Substitutions in a nanobody against a CBS domain-containing protein

An arginine projected from a helix of the target, a CBS domain-containing protein from Bdellovibrionota, offering a binder a positive charge, hydrogen-bond donors and a long side chain to rest against. All structures and binding outcomes described here came from computation, not from experiment.

Target sequence: MTKKIPQIQRYMTTTPVTIGSQESLQSAKSIMSELNIRHLPVVNEGSILGVISARDIDFIQGIRGTDLATQKVKDAMTVEPYIVSAETELAEVCDVMASQKIGSVLVQDNKKLVGIFTWVDALNAMAELMQTRLK

Starting nanobody: QVQLVESGGGLVQPGGSLRLSCAASGFTIDDYQMYWVRQAPGKGPEWLSHMQANSDIKKYTDSVKGRFTISRDNAKNTLYLQMNSLKPDDTAVYYCVAFLDFPDGPDYWGQGTQVTVSS

A model of the two together, with the target as the first chain:
């Protein structure tokens, strides 16, 4: 069989849970904990504004005993996240994540958020590919 | 060896200005989210401002917006905080912090510089 480089849409998390920019860091942390995820796309009325991670929240909380209920997602999120199309090759996305040390990538189709691809997703993809392509 | 060294603190009267510098060595500051954080006596630390990695995007907490300006000189590998219209409530030790959103990525702290605003 031909060994084609998979597209990101094969391994991305589809229809990710999102959060609004005016919501609290406590809400973001609660969603991440409940769903056992570490990254949330930040979306207002269909517009992608950024990405917030568990590490972002832990850093802010560590700076001070900050009341996460009063701190907003917009204040801690990464603006202008790395965004790719669903057809982008997996290897290209992983190369950028590693070289730029970013933990997540947002996936758009027709200007709409369709997925997120995280370093956890990358590890899962590597494990699957090693099991299926090296046997 | 990674190091962050703050300077430019001191005693200043209310309404005055100071410019803090944070010289970094052992890493490239443009690759990190760079923060200014302060800690007043008897209080927890407070983040004030940061610049995103590989970007000119700047953010400020409400208490300093319009008075403080963060900037970066990549050629000198140095972060700055221009503080204007200083108030007694701005009295604190000011820290420079480098942060990455990366699995178990390090965060580096400077030793701090004292800013005192009083008559």

Numbering ran sequentially along each chain, not by an antibody scheme. The arginine, target R55, met the binder's CDR3 loop. The binder's framework covered target I60 and I63, while CDR2 lay along the loop around target V79. Each mutant was made from the best design so far, the incumbent, and compared with it.

The first mutant combined F99→Y, F102→W and P106→W in CDR3. F99 had rested on target R55 and F59, F102 had touched target K101, and the backbone of P106 had hydrogen-bonded to R55. Predicted affinity was higher, and all three were kept. Y99 added a hydrogen bond to target D56, W102 spread onto target M97, A98, I102 and G103, and W106 retained the backbone bond. The added hydroxyl and broader ring plausibly helped, but no substitution could be credited alone.

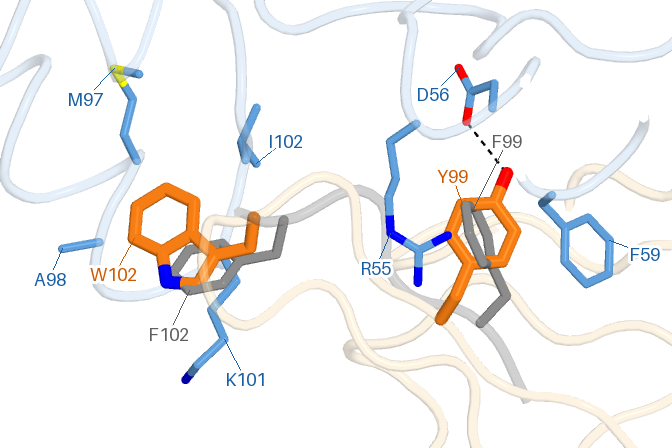
F102→W and F99→Y near target R55, D56, F59 and K101, with old side chains gray, new ones orange and target residues blue. Throughout, dashed lines are the polar contacts of just the one model drawn; a bond that most other predictions lack is treated as absent in the text.

Next came N54→D and I57→L in CDR2, with L100→Y in CDR3. N54 had grazed target Q100, I57 had lain against target V79 and E80, and L100 had contacted target K101 and R55. This mutant was predicted to bind worse. It could not be placed reliably on the target, leaving the cause unknown.

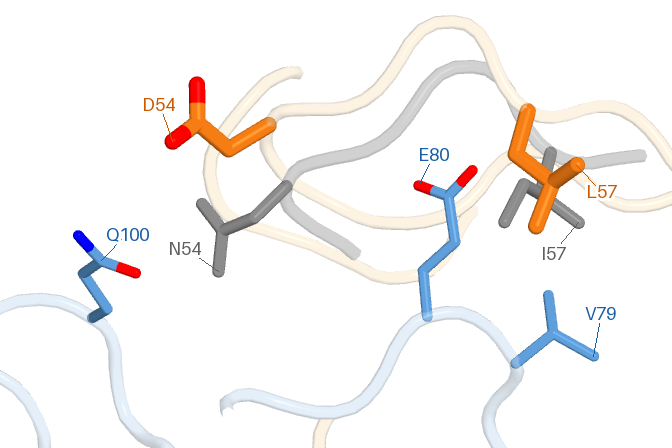
I57→L and N54→D beside target V79, E80 and Q100.

Y99→D put a short acid in place of the tyrosine that touched target R55, D56 and F59. Predicted affinity was far lower. No dependable binding geometry emerged, but aspartate presumably sacrificed the ring's packing and brought a negative charge near that of D56.

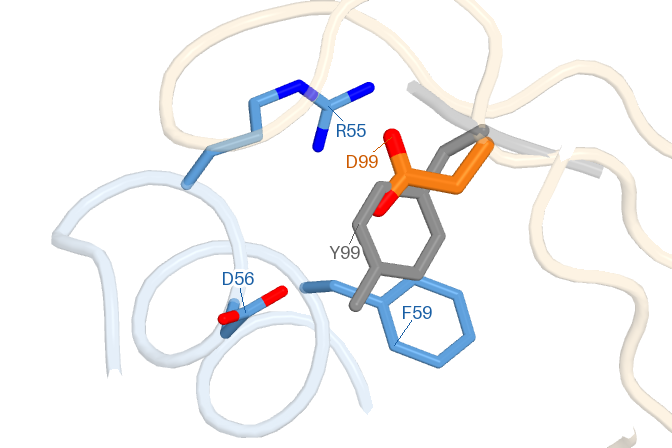
Y99→D, overlaid on the earlier pose, with target R55, D56 and F59.

D101→S neutralized a CDR3 residue that had hydrogen-bonded to target H39 and leaned on target R55. The mutant was predicted to bind better and became the incumbent. Serine kept only the R55 contact, while binder W102 reached target W119. The aspartate had sat near target D56 in the starting model, so relief of charge repulsion was a likely explanation.

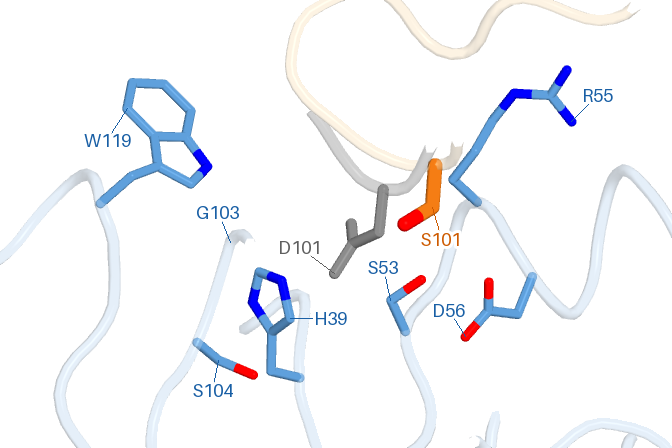
D101→S among target H39, S53, R55 and D56.

Y35→S, I57→V and D107→Y altered all three CDRs. Y35 had touched target F59 and I63, I57 had met target V79 and E80, and D107 had formed a salt bridge with target R55. The combination was predicted to bind far worse and gave no trustworthy pose. Reduced hydrophobic packing or the missing charge pair could have been responsible.

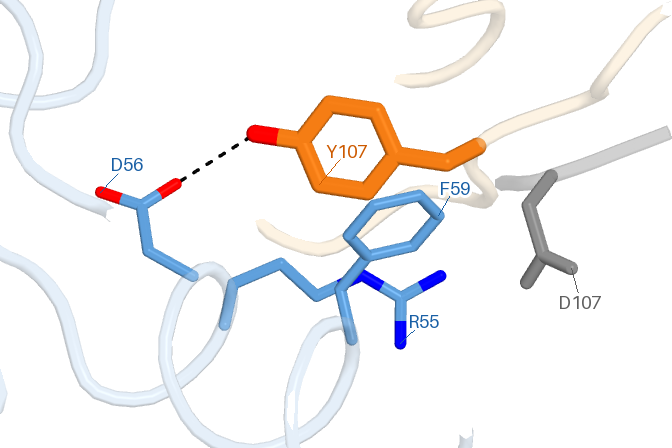
D107→Y beside target R55, D56 and F59.

Y99→M exchanged the tyrosine, now hydrogen-bonded to target D56 and the backbone of target R55 and D56, for a flexible nonpolar chain. Predicted affinity was lower. Methionine still lay against target R55 and F59 but lacked those bonds, suggesting that packing supplied only part of tyrosine's contribution.

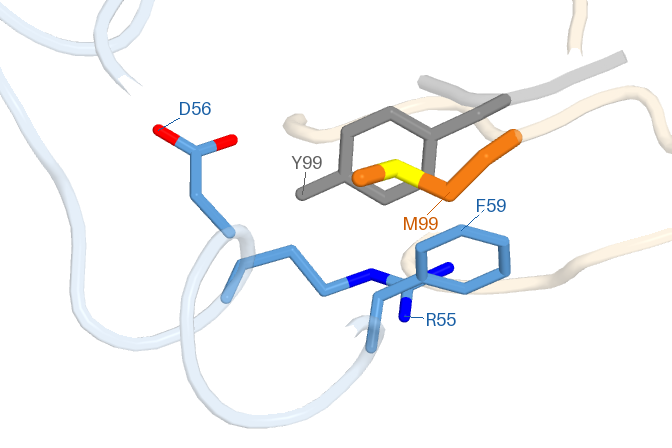
Y99→M with target R55, D56 and F59.

In L100→K, a CDR3 leucine resting on target K101 became a lysine. The result was a lower predicted affinity. The contact persisted, now between like charges that probably repelled, and CDR2 lost contacts with target T78 and V79.

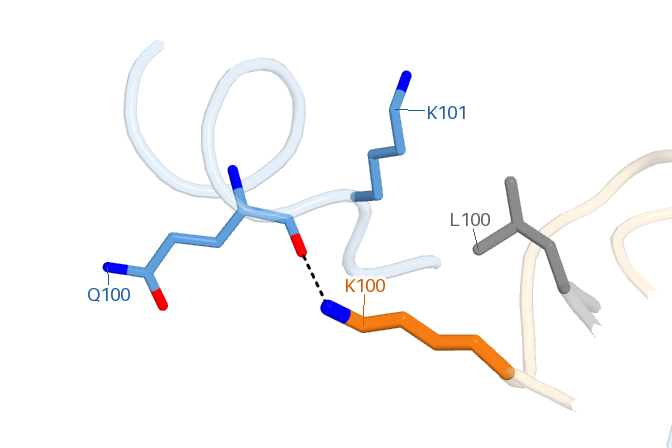
L100→K next to target Q100 and K101.

Y99→Q offered an amide where tyrosine had engaged target R55, D56 and F59. This mutant was predicted to bind far worse. Glutamine touched only F59, so a capacity for hydrogen bonding apparently meant little without suitable reach and shape.

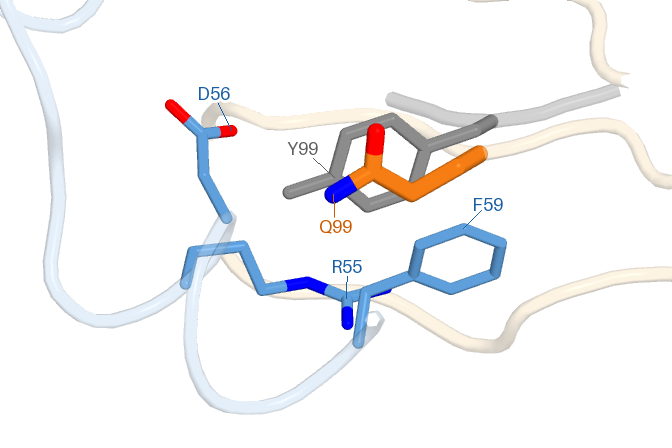
Y99→Q facing target R55, D56 and F59.

Another mutant joined Y32→V in CDR1 with N54→A and Y99→F. Y32 had brushed target K101, N54 had no lasting partner, and Y99 had bonded to target R55 and D56. Predicted affinity fell far below the incumbent's. The binder shifted, V32 and A54 made no stable contact, and F99 retained only target F59. Losing the hydroxyl may have mattered, although that change was not isolated.

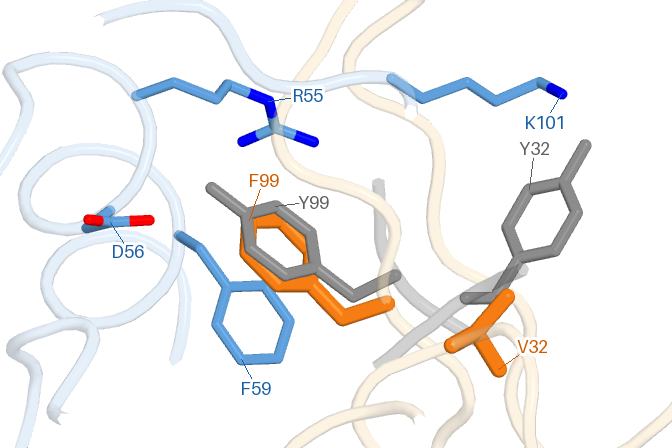
Y99→F and Y32→V with target R55, D56, F59 and K101.

Q52→F replaced a CDR2 glutamine that lay against target T78 and V79 and hydrogen-bonded to the V79 backbone. Predicted affinity was much lower. Phenylalanine touched the same residues without the bond, the pose moved, and binder K59 lost its bond to target K74. This stretch of exposed backbone seemed to need a polar partner.

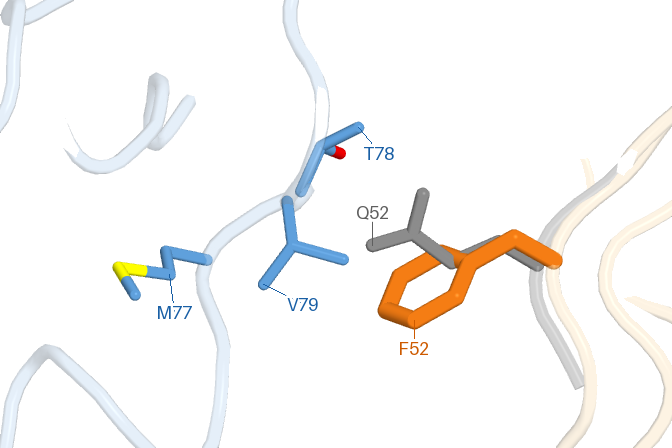
Q52→F against target M77, T78 and V79.

With Y99→N, a short amide succeeded the ring that had spanned target R55, D56 and F59. The mutant was predicted to bind much worse. Its placement was uncertain, but asparagine was probably too small to reproduce tyrosine's contacts.

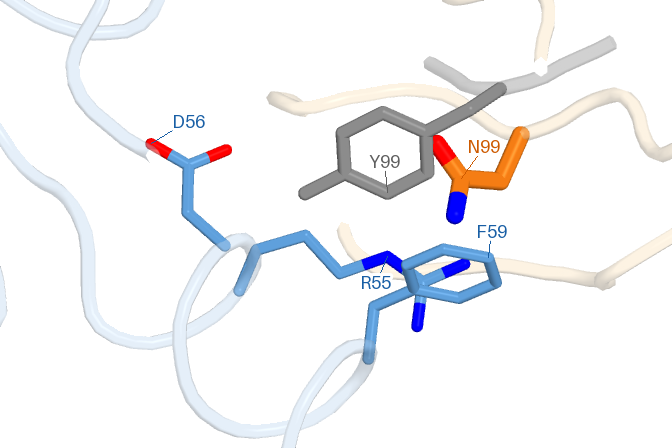
Y99→N near target R55, D56 and F59.

Q52→M, Y99→P and W102→F arrived together. Q52 had bonded to target V79 and Y99 to target R55 and D56, while W102 had covered target K101, I102, G103 and W119. A far lower predicted affinity followed, with no reliable pose. Lost hydrogen bonds, a smaller ring or proline's constraint on the loop could each have contributed.

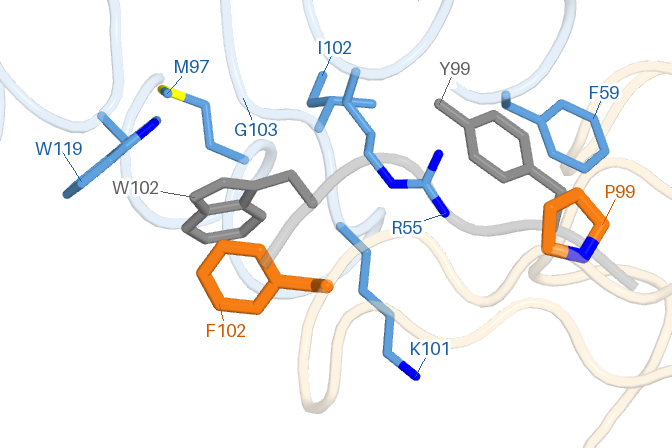
W102→F and Y99→P, overlaid on the earlier pose, with target R55, F59, K101 and W119.

Y99→L set a branched hydrophobic side chain where tyrosine had met target R55, D56 and F59. It was predicted to bind far worse. Leucine touched R55 and F59 without hydrogen bonding, and binder Y35 and W109 lost contact with target I63. Again, nonpolar contact alone appeared insufficient.

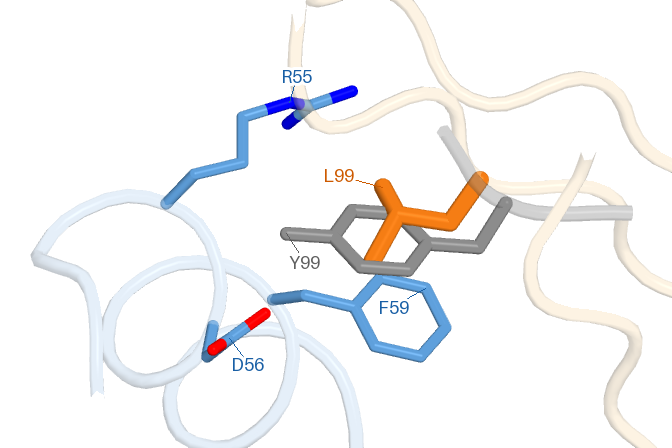
Y99→L alongside target R55, D56 and F59.

The same Y99→L was then combined with S101→G and W102→F, where serine had touched target R55 and tryptophan the patch from target K101 to G103, plus W119. Predicted affinity was lower than the incumbent's, though by less than with Y99→L alone. L99 touched only target F59, F102 kept K101 and I102, and the G101 backbone bonded to R55. Binder D104 gained a salt bridge with target R38, so a rearranged loop may have partly compensated.

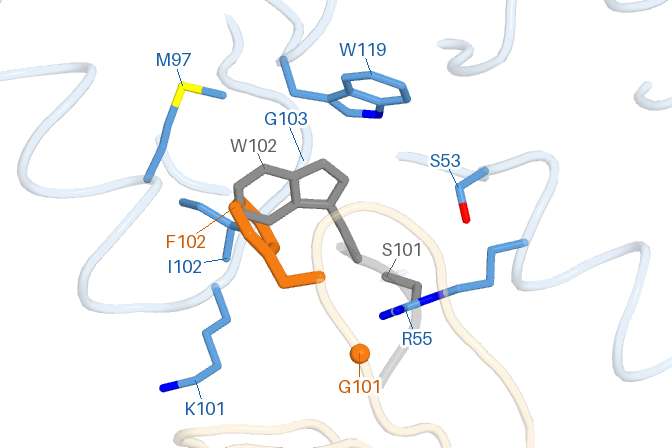
W102→F and S101→G among target R55, K101, I102 and W119.

Y35→W enlarged the CDR1 ring that sat on target F59 and I63. This mutant was predicted to bind better and replaced the incumbent. Tryptophan kept those contacts and added target I60, while binder W47 and H50 gained contacts with target D75. The larger ring probably covered the helix's hydrophobic face more fully.

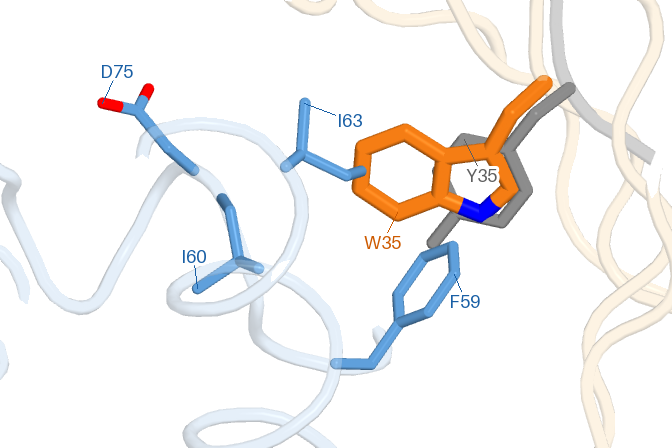
Y35→W with target F59, I60, I63 and D75.

K59→H, Y99→A and D107→G changed residues that had bonded, respectively, to the backbone of target K74 and M77, to target R55 and D56, and to R55 through a salt bridge. Predicted affinity was far lower. No convincing complex was modelled, and the loss could not be assigned to any one substitution.

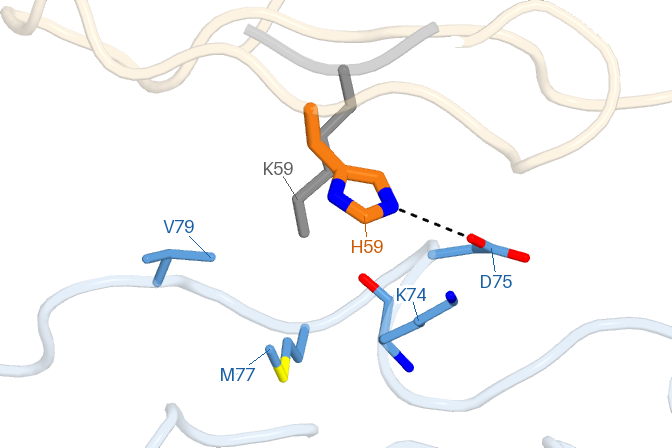
K59→H near target K74, D75, M77 and V79.

The best design overall carried Y35→W, F99→Y, D101→S, F102→W and P106→W. It was predicted to bind far better than the starting nanobody, with moderate confidence in its modelled interface.

Final nanobody: QVQLVESGGGLVQPGGSLRLSCAASGFTIDDYQMWWVRQAPGKGPEWLSHMQANSDIKKYTDSVKGRFTISRDNAKNTLYLQMNSLKPDDTAVYYCVAYLSWPDGWDYWGQGTQVTVSS

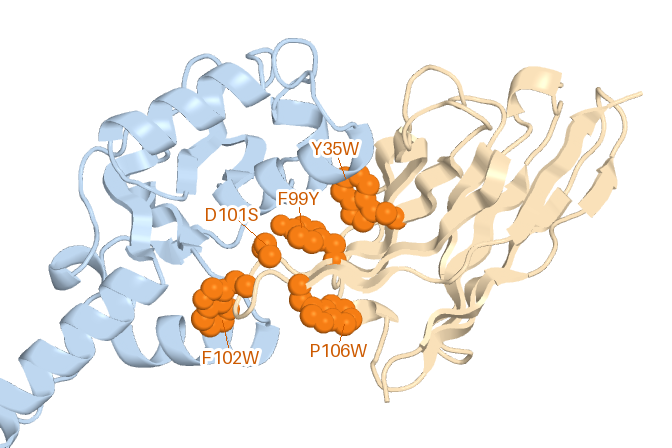
The final complex, with the target pale blue, the binder pale orange and side chains that differ from the start as orange spheres.

Against this target, the predictions most clearly favored tyrosine at binder position 99, pairing ring contact on target R55 and F59 with hydrogen bonding to target D56. Every replacement tried there, alone or in company, lowered predicted affinity. They also favored tryptophan at binder position 35 over the hydrophobic helix face, a small neutral serine at 101, and glutamine at 52 to bond with the target's backbone. Binder W102 near target W119, K59 along the target's backbone and D107 opposite target R55 also carried the modelled interface, though none was tested alone. The predictions argued against acids near target D56, lysine beside target K101, and trading hydrogen bonds at binder positions 52 or 99 for purely nonpolar contact.